Substitutions in a Helical Minibinder Against a Tautomerase Family Protein

The target was a tautomerase family protein with the sequence: MRLGSHAPDAAWESQSDESEEEKVMPVAEIHVHEGRYDEPRLAKLGEAIQGALEAVLEVPPEDYFRIVHILPSHGFTHTPSFLGLTYSEDFILLKLTFIAGRPKEVRLALLKELNVRIVAATGVSPDDLAVLLHELPGENISFGQGLAQRAHISGGT

The starting minibinder had the sequence: SEEIRRLEREARRAFARYDRAYEDYLDAMKDYFDNTDEIGLNARNAWKAGDQEKFAKYTAQRQPYEERFFRTLRNFKKARREYRRIKRLLQ

This is the structural model for those sequences.
Amino acid sequence: MRLGSHAPDAAWESQSDESEEEKVMPVAEIHVHEGRYDEPRLAKLGEAIQGALEAVLEVPPEDYFRIVHILPSHGFTHTPSFLGLTYSEDFILLKLTFIAGRPKEVRLALLKELNVRIVAATGVSPDDLAVLLHELPGENISFGQGLAQRAHISGGT
Amino acid sequence: SEEIRRLEREARRAFARYDRAYEDYLDAMKDYFDNTDEIGLNARNAWKAGDQEKFAKYTAQRQPYEERFFRTLRNFKKARREYRRIKRLLQ
Repeated sequence: MRLGSHAPDAAWESQSDESEEEKVMPVAEIHVHEGRYDEPRLAKLGEAIQGALEAVLEVPPEDYFRIVHILPSHGFTHTPSFLGLTYSEDFILLKLTFIAGRPKEVRLALLKELNVRIVAATGVSPDDLAVLLHELPGENISFGQGLAQRAHISGGT
Repeated sequence: SEEIRRLEREARRAFARYDRAYEDYLDAMKDYFDNTDEIGLNARNAWKAGDQEKFAKYTAQRQPYEERFFRTLRNFKKARREYRRIKRLLQ
């Protein structure tokens, strides 16, 4: 039985509707300059990242993987400015990897929320946060056992 | 059968709720981006000037847009999930 042509999701109907509610595992890789972030500041940064993921992507509070790359100056080089932004020694490059399926507008909102929350929590310049979003289909990640536990999840919402 | 007709009525009501939730989400999304770009610039300028009071003011000004956008997104996902659940029962 179909409800007619004005159904907004007719073209993208998912066979795994229940799995859209399953935990999406974001992996955060945080790149910072050596000497700029002590343990308390890194904790605030991690909490801000998690808060944005919870608010925007509805990630459960217990779902997190965070890797901090503390890099010496020869291992982390960037321009002092770009596109009217001014970068300092507090510059952060954040790479987030998660299972695809969020629409563009949600991903754009995630970028805004990360910036607002990280600045509020750590006091870094709003210019000093660069973010890369990496989406994977569910079959491209294994959480263990050589299995892709989320292989039934594909892109699109 | 009577059960199929009941499910069809439920599906139509669930779709109507889903459709309204989708439109609310789109409206809130537009308002969020339309307003938070300027608020963000003001907050950045306040931060660069060391003006903690203005920075806090602009951060607070954005909060209603943030709350509405993410509330309507949650409502949309919930309504979509319910509609799809009922639709599966008819298939």

All structures and effects on binding were computed rather than measured, reflecting a prediction model's assessment of each interface.

The first round changed the binder's Tyr18 to His, Asp37 to Trp and Leu73 to Trp. On the first helix, Tyr18 had touched target Pro8 and Asp37 had formed a salt bridge with target Lys112; on the second, Leu73 had met target Val106. The result was a predicted loss, and the starting design remained the incumbent. The variant could not be placed reliably, so the removal of the charge pair was only one possible cause.

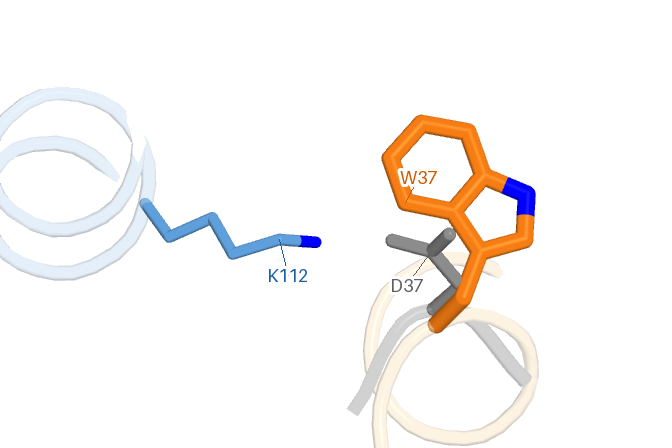
Asp37 to Trp near target Lys112, overlaid on the incumbent's pose, with the old side chain gray, the new one orange and target residues blue. The close-ups each come from a single predicted structure, whose polar contacts are dashed; the text follows the consensus of the predictions, so the two can differ.

The second round changed Phe70 to Trp on the second helix, where the phenyl ring had rested against target Val56, Ala109 and Glu113. By the model, this variant was less likely to bind. Its position on the target was uncertain, but the larger indole may have fitted poorly between these helical residues.

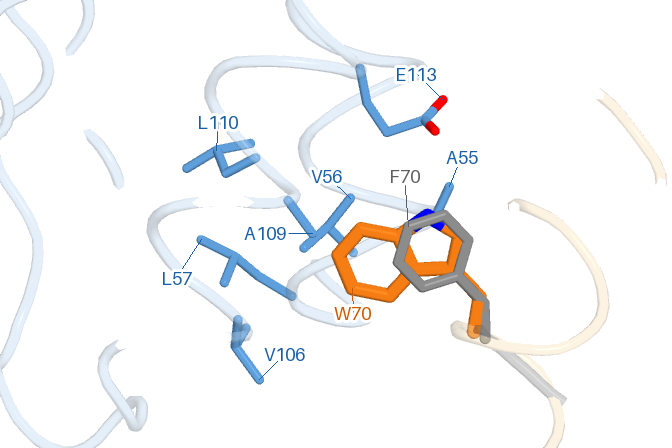
Phe70 to Trp, overlaid on the incumbent's pose near target Val56, Ala109 and Glu113.

In the third round, Tyr18 to Ala removed the ring that had touched target Pro8. A large predicted gain made this variant the incumbent. Ala18 lay against target Trp12, binder Phe15 gained contact with target Ala10 and Trp12, and binder Asp19 formed a hydrogen bond to the same tryptophan, while binder Tyr22 left Pro8. The small side chain probably made room for the target's N-terminal loop to settle against the helix.

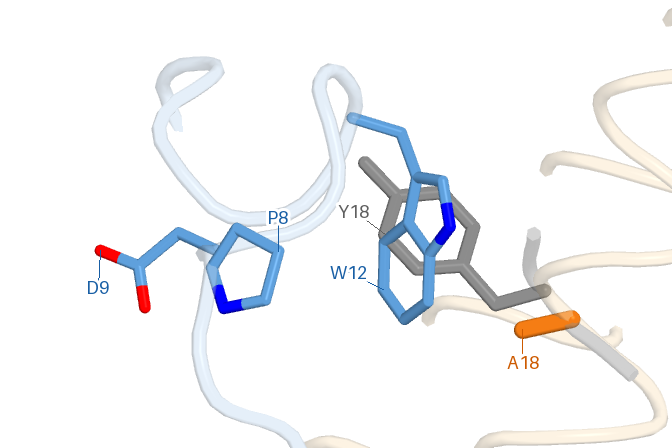
Tyr18 to Ala, with target Pro8, Asp9 and Trp12.

The fourth round changed Arg62 to Lys on the second helix. The arginine had paired with target Glu113 and leaned on target Val116. Although the charge was conserved, the predicted loss was large, and no dependable pose emerged. Positive charge alone was apparently insufficient; the shape or hydrogen-bonding geometry of the side chain may have mattered more.

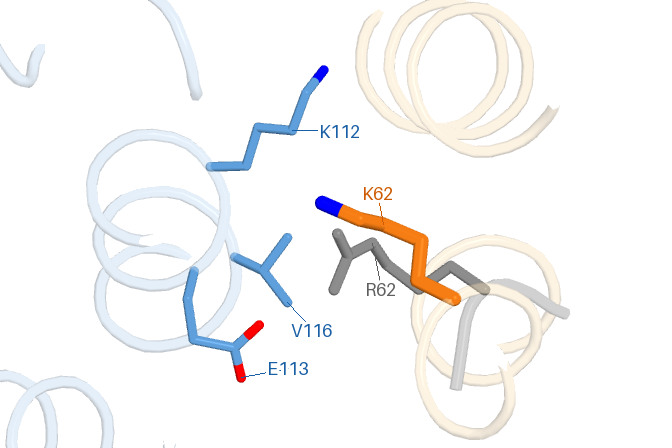
Arg62 to Lys, with target Lys112, Glu113 and Val116.

The fifth round combined Ala11 to Leu, Gly40 to Leu and Arg84 to Lys. Ala11 had grazed target Leu3, and Gly40 had lacked a steady partner. Arg84 had paired with target Asp17 and hydrogen-bonded to the target backbone at Trp12, Glu13 and Gln15. The model judged the variant more likely to bind, and all three substitutions were carried forward. Leu11 met target Leu3, Leu40 lay against target Lys112 and Val116, and Lys84 kept the backbone bonds to Glu13 and Gln15. Binder Thr36 also gained a hydrogen bond to Lys112. Added nonpolar contact along the first helix plausibly helped, though no substitution was tested alone.

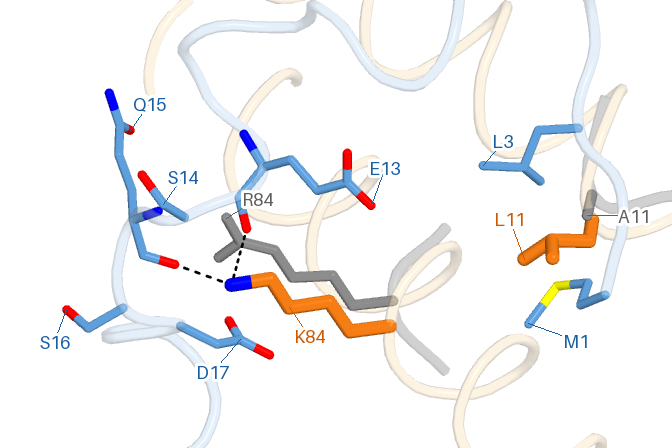
Arg84 to Lys and Ala11 to Leu, with target Leu3, Glu13, Gln15 and Asp17.

The sixth round changed Arg44 to His and Trp47 to Ser, late in the first helix. Arg44 had engaged target Pro126, Asp127 and the Gly84 backbone, while Trp47 had covered the target stretch from Val124 to Pro126 and hydrogen-bonded to the backbone of Gly123 and Val124. The pair produced a predicted loss. His44 retained Pro126 and bonded to target Asn115, but the salt bridge to Asp127 was gone and Ser47 hardly reached the surface. The shorter side chains seemed unable to cover this patch.

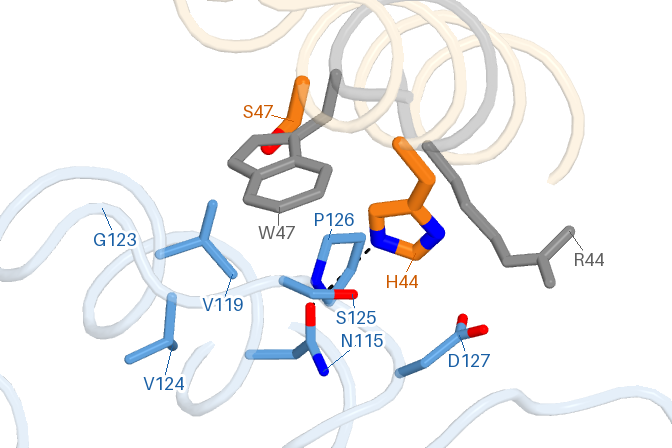
Trp47 to Ser and Arg44 to His, with target Asn115, Val124, Pro126 and Asp127.

The seventh round changed Asp19 to Ser, at a position hydrogen-bonded to target Trp12. Predicted binding was essentially unchanged, and the incumbent was retained. Ser19 also bonded to Trp12, suggesting that a small polar group sufficed without a charge, although binder Lys84 lost its bond to target Glu13.

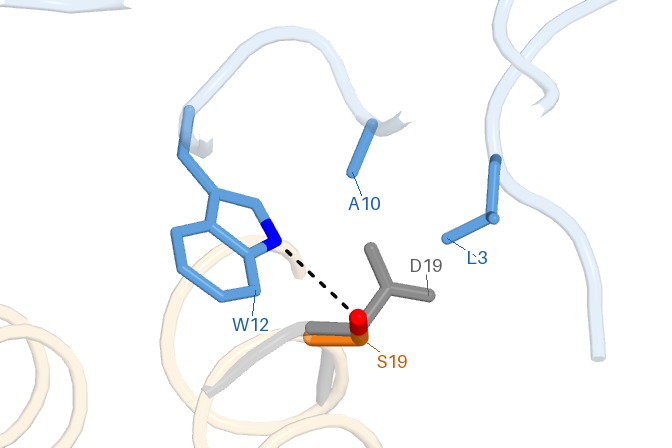
Asp19 to Ser, with target Leu3, Ala10 and Trp12.

The eighth round paired Arg62 to Asp with Phe70 to Ile. The arginine had contacted target Glu113 and Val116, and the phenylalanine target Val56 and Ala109. This design was less likely to bind, by the model. Asp62 placed a negative charge near Glu113, Ile70 reached only Val56, and binder Glu66 lost its salt bridge to target Arg117. Repulsion and reduced packing could each have contributed.

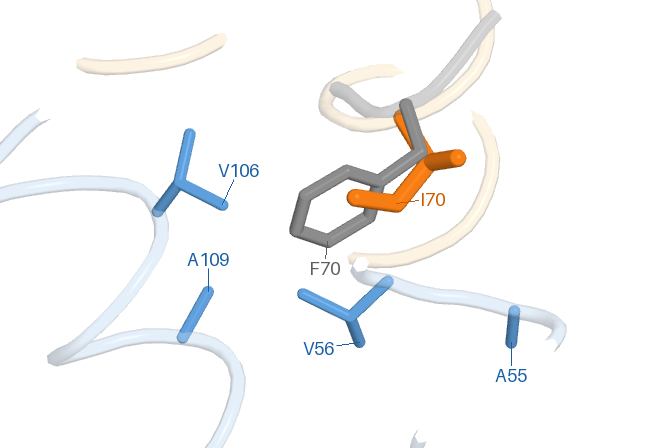
Phe70 to Ile, with target Ala55, Val56, Val106 and Ala109.

The ninth round introduced Tyr22 to Leu, Trp47 to Asn and Arg74 to Asn. The original residues had touched, respectively, target Ala11 and Trp12, the target stretch from Gly123 to Pro126, and target Glu58. A large predicted loss followed, with no trustworthy placement of the binder. Removing aromatic rings from separate patches may have been costly, but the individual effects could not be resolved.

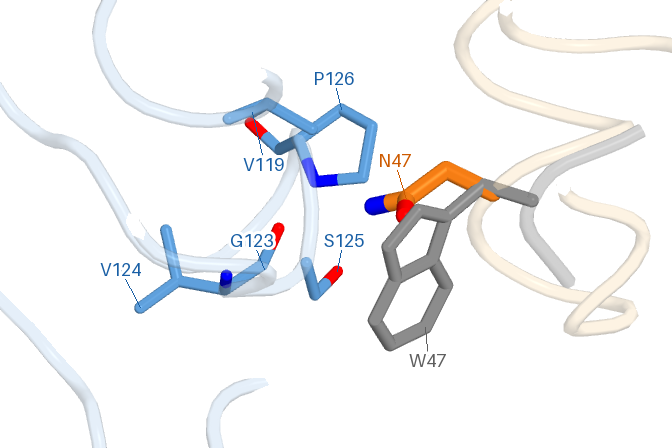
Trp47 to Asn, overlaid on the incumbent's pose near target Val119 and Gly123 through Pro126.

In the tenth round, Ala18 to Tyr altered a contact with target Trp12, and Asp37 to Tyr replaced the acidic partner of target Lys112. The model rated the variant much less likely to bind and could not settle on a pose. This agreed with the earlier preference for alanine at position 18, though losing the salt bridge may have added to the effect.

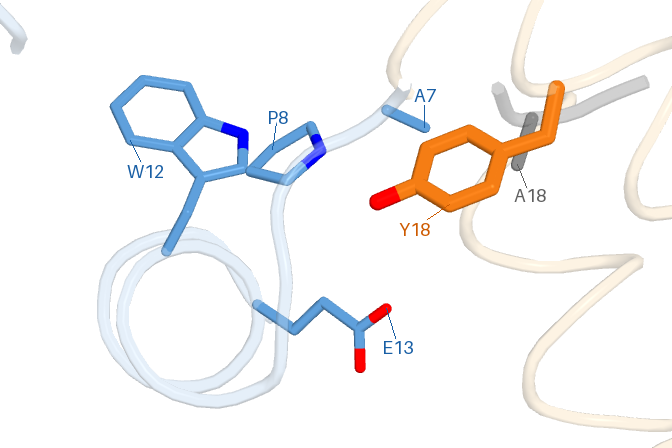
Ala18 to Tyr, with target Ala7, Pro8, Trp12 and Glu13.

The eleventh round changed Leu11 to Met and Tyr83 to Trp. Leu11 had touched target Leu3, while Tyr83 had lain against target Trp12 and Glu13, hydrogen-bonding to the latter. The prediction scarcely moved, and neither substitution was kept. Met11 had no stable contact, and Trp83 preserved the packing without the hydrogen bond. New loop contacts from binder Phe15 and Arg80 may have offset those that disappeared.

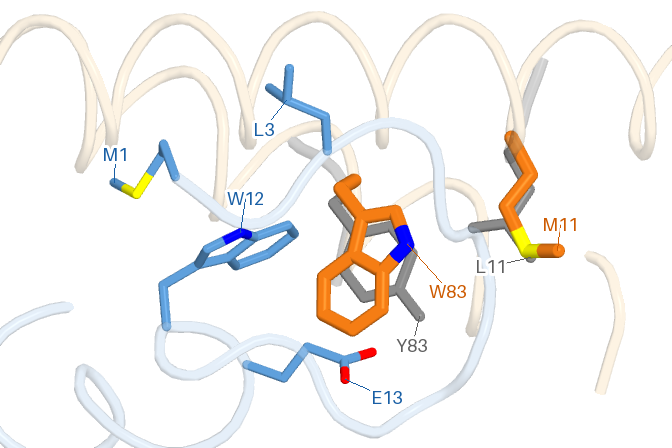
Tyr83 to Trp and Leu11 to Met, with target Leu3, Trp12 and Glu13.

The twelfth round combined Asp37 to Leu, Phe76 to Asp and Arg81 to Glu, whose former partners on the target were Lys112, Trp12 and Asp17, respectively. The predicted loss was large, and the pose too uncertain for contacts to be read. New carboxylates facing an acidic target loop were a plausible liability, as was the removal of the aromatic contact and the salt bridge.

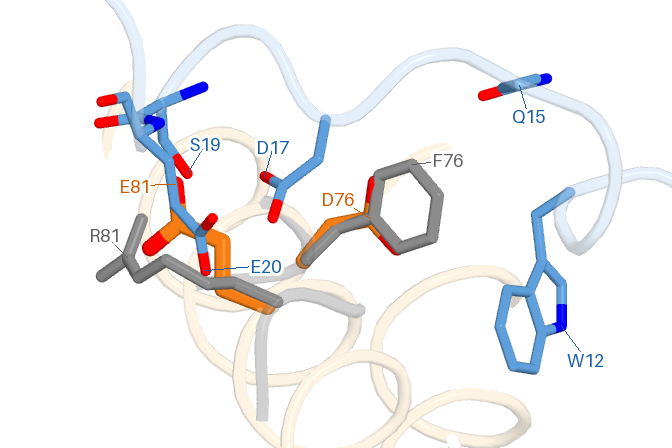
Arg81 to Glu and Phe76 to Asp, overlaid on the incumbent's pose near target Trp12, Asp17 and Glu20.

The thirteenth round changed Phe15 to Leu, Phe76 to Leu and Lys84 to Asn. Both rings had touched target Trp12, with Phe15 also reaching target Ala10, and Lys84 had bonded to the target backbone at Glu13 and Gln15. Binding became less likely in the model. Leu15 kept only Trp12, Leu76 had no consistent partner, and Asn84 bonded to the backbone at Trp12 and Gln15. Binder Asp19 also lost its bond to Trp12, so a looser enclosure of that tryptophan was a reasonable explanation.

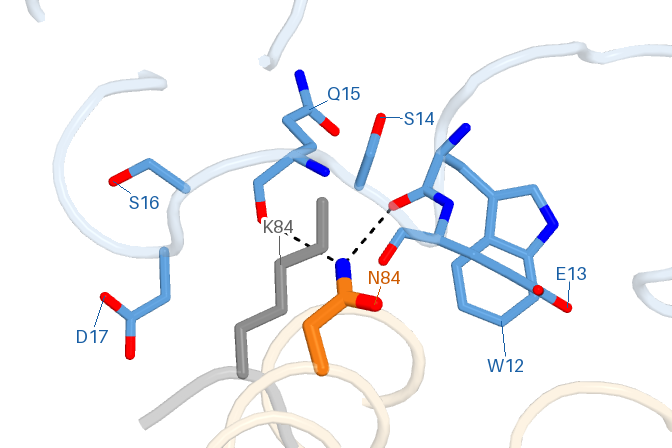
Lys84 to Asn, with the target loop from Trp12 to Asp17.

The fourteenth round paired Asp37 to Gln with Arg74 to Asn, replacing residues that had engaged target Lys112 and Glu58, respectively. Together they gave a large predicted loss. Each amide merely brushed the former partner, and the links from binder Thr36 to target Lys112 and from binder Lys48 to target Asp127 vanished. Charge complementarity probably mattered, although neither position was isolated.

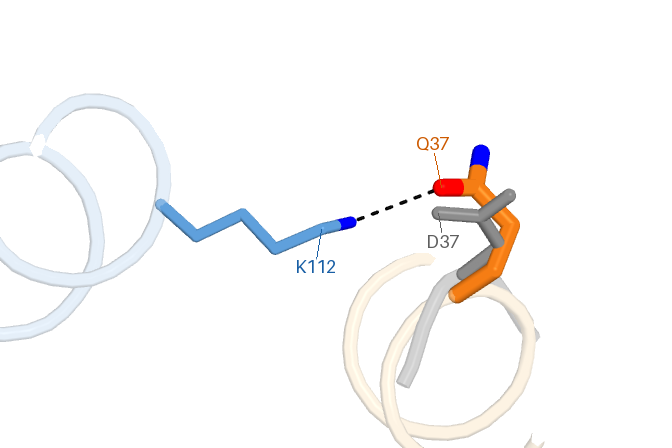
Asp37 to Gln, with target Lys112.

The fifteenth round changed Phe55 to Glu and Phe76 to Arg on the second helix, where the rings had met target Val119 and Trp12, respectively. By the model, the variant was far less likely to bind. Glu55 made only glancing contact with Val119, and Arg76 left Trp12 for a hydrogen bond to target Gln15. Charged groups appeared to be poor replacements for nonpolar packing at one or both sites.

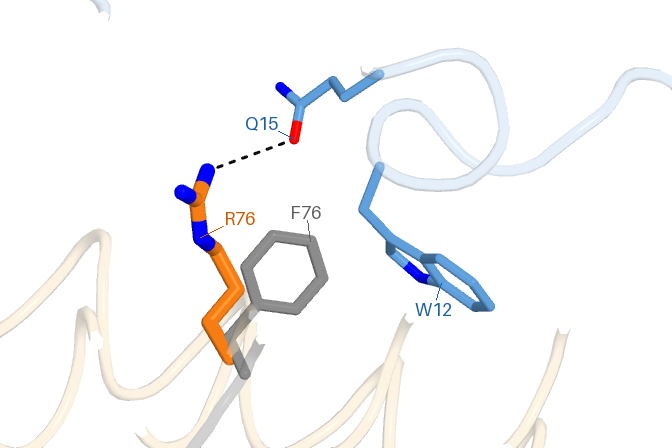
Phe76 to Arg, with target Trp12 and Gln15.

The sixteenth round combined Arg62 to Tyr with Glu66 to Ala. Arg62 had touched target Val116 and paired with target Glu113, but lay near the like-charged target Arg117. Conversely, Glu66 had paired with Arg117 while lying against Glu113. The predicted gain was large, and the variant became the incumbent. Tyr62 hydrogen-bonded to Glu113 and retained Val116, whereas Ala66 only skimmed Glu113. Binder Phe70 added contacts with target Ala55 and Glu113, and binder Leu73 with target Val106, although binder Tyr32 lost its bond to Glu113. The neutral pair may have relieved both repulsions and allowed closer packing, but the credit could not be divided.

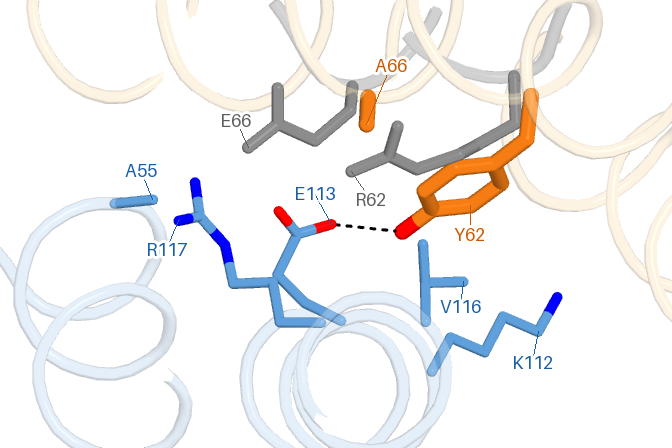
Arg62 to Tyr and Glu66 to Ala, with target Glu113, Val116 and Arg117.

This variant was the best overall and, by the model, far more likely to bind than the starting design, with a confidently predicted interface. It carried Leu11, Ala18, Leu40, Tyr62, Ala66 and Lys84 in the sequence: SEEIRRLERELRRAFARADRAYEDYLDAMKDYFDNTDEILLNARNAWKAGDQEKFAKYTAQYQPYAERFFRTLRNFKKARREYKRIKRLLQ

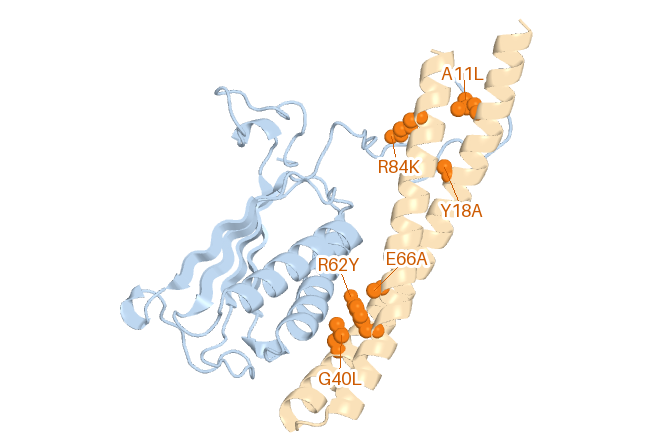
The final complex, with the target pale blue, the binder pale orange and side chains that differ from the start as orange spheres.

Taken together, the predictions favored a binder that engaged three regions of the target. At the loop around target Trp12, they favored a small residue at binder position 18, the only gain traced to a single substitution, surrounded by aromatic rings at 15, 22 and 76. Binder position 19 accepted either aspartate or serine, and position 83 appeared to tolerate another aromatic ring. Along the target helix bearing Lys112, Glu113 and Val116, the preferred binder offered aspartate at 37, leucine at 40, phenylalanine at 70, and tyrosine at 62 together with alanine at 66. From target Val119 to Asp127, it retained its own Arg44, Trp47 and Phe55.

The predictions disfavored tyrosine at binder position 18, lysine at 62 and tryptophan at 70. Less directly, because the substitutions came in groups, they argued against shrinking the interface's aromatic residues or replacing them with charges, removing binder Asp37 and Arg74, and placing acidic side chains beside the target's own.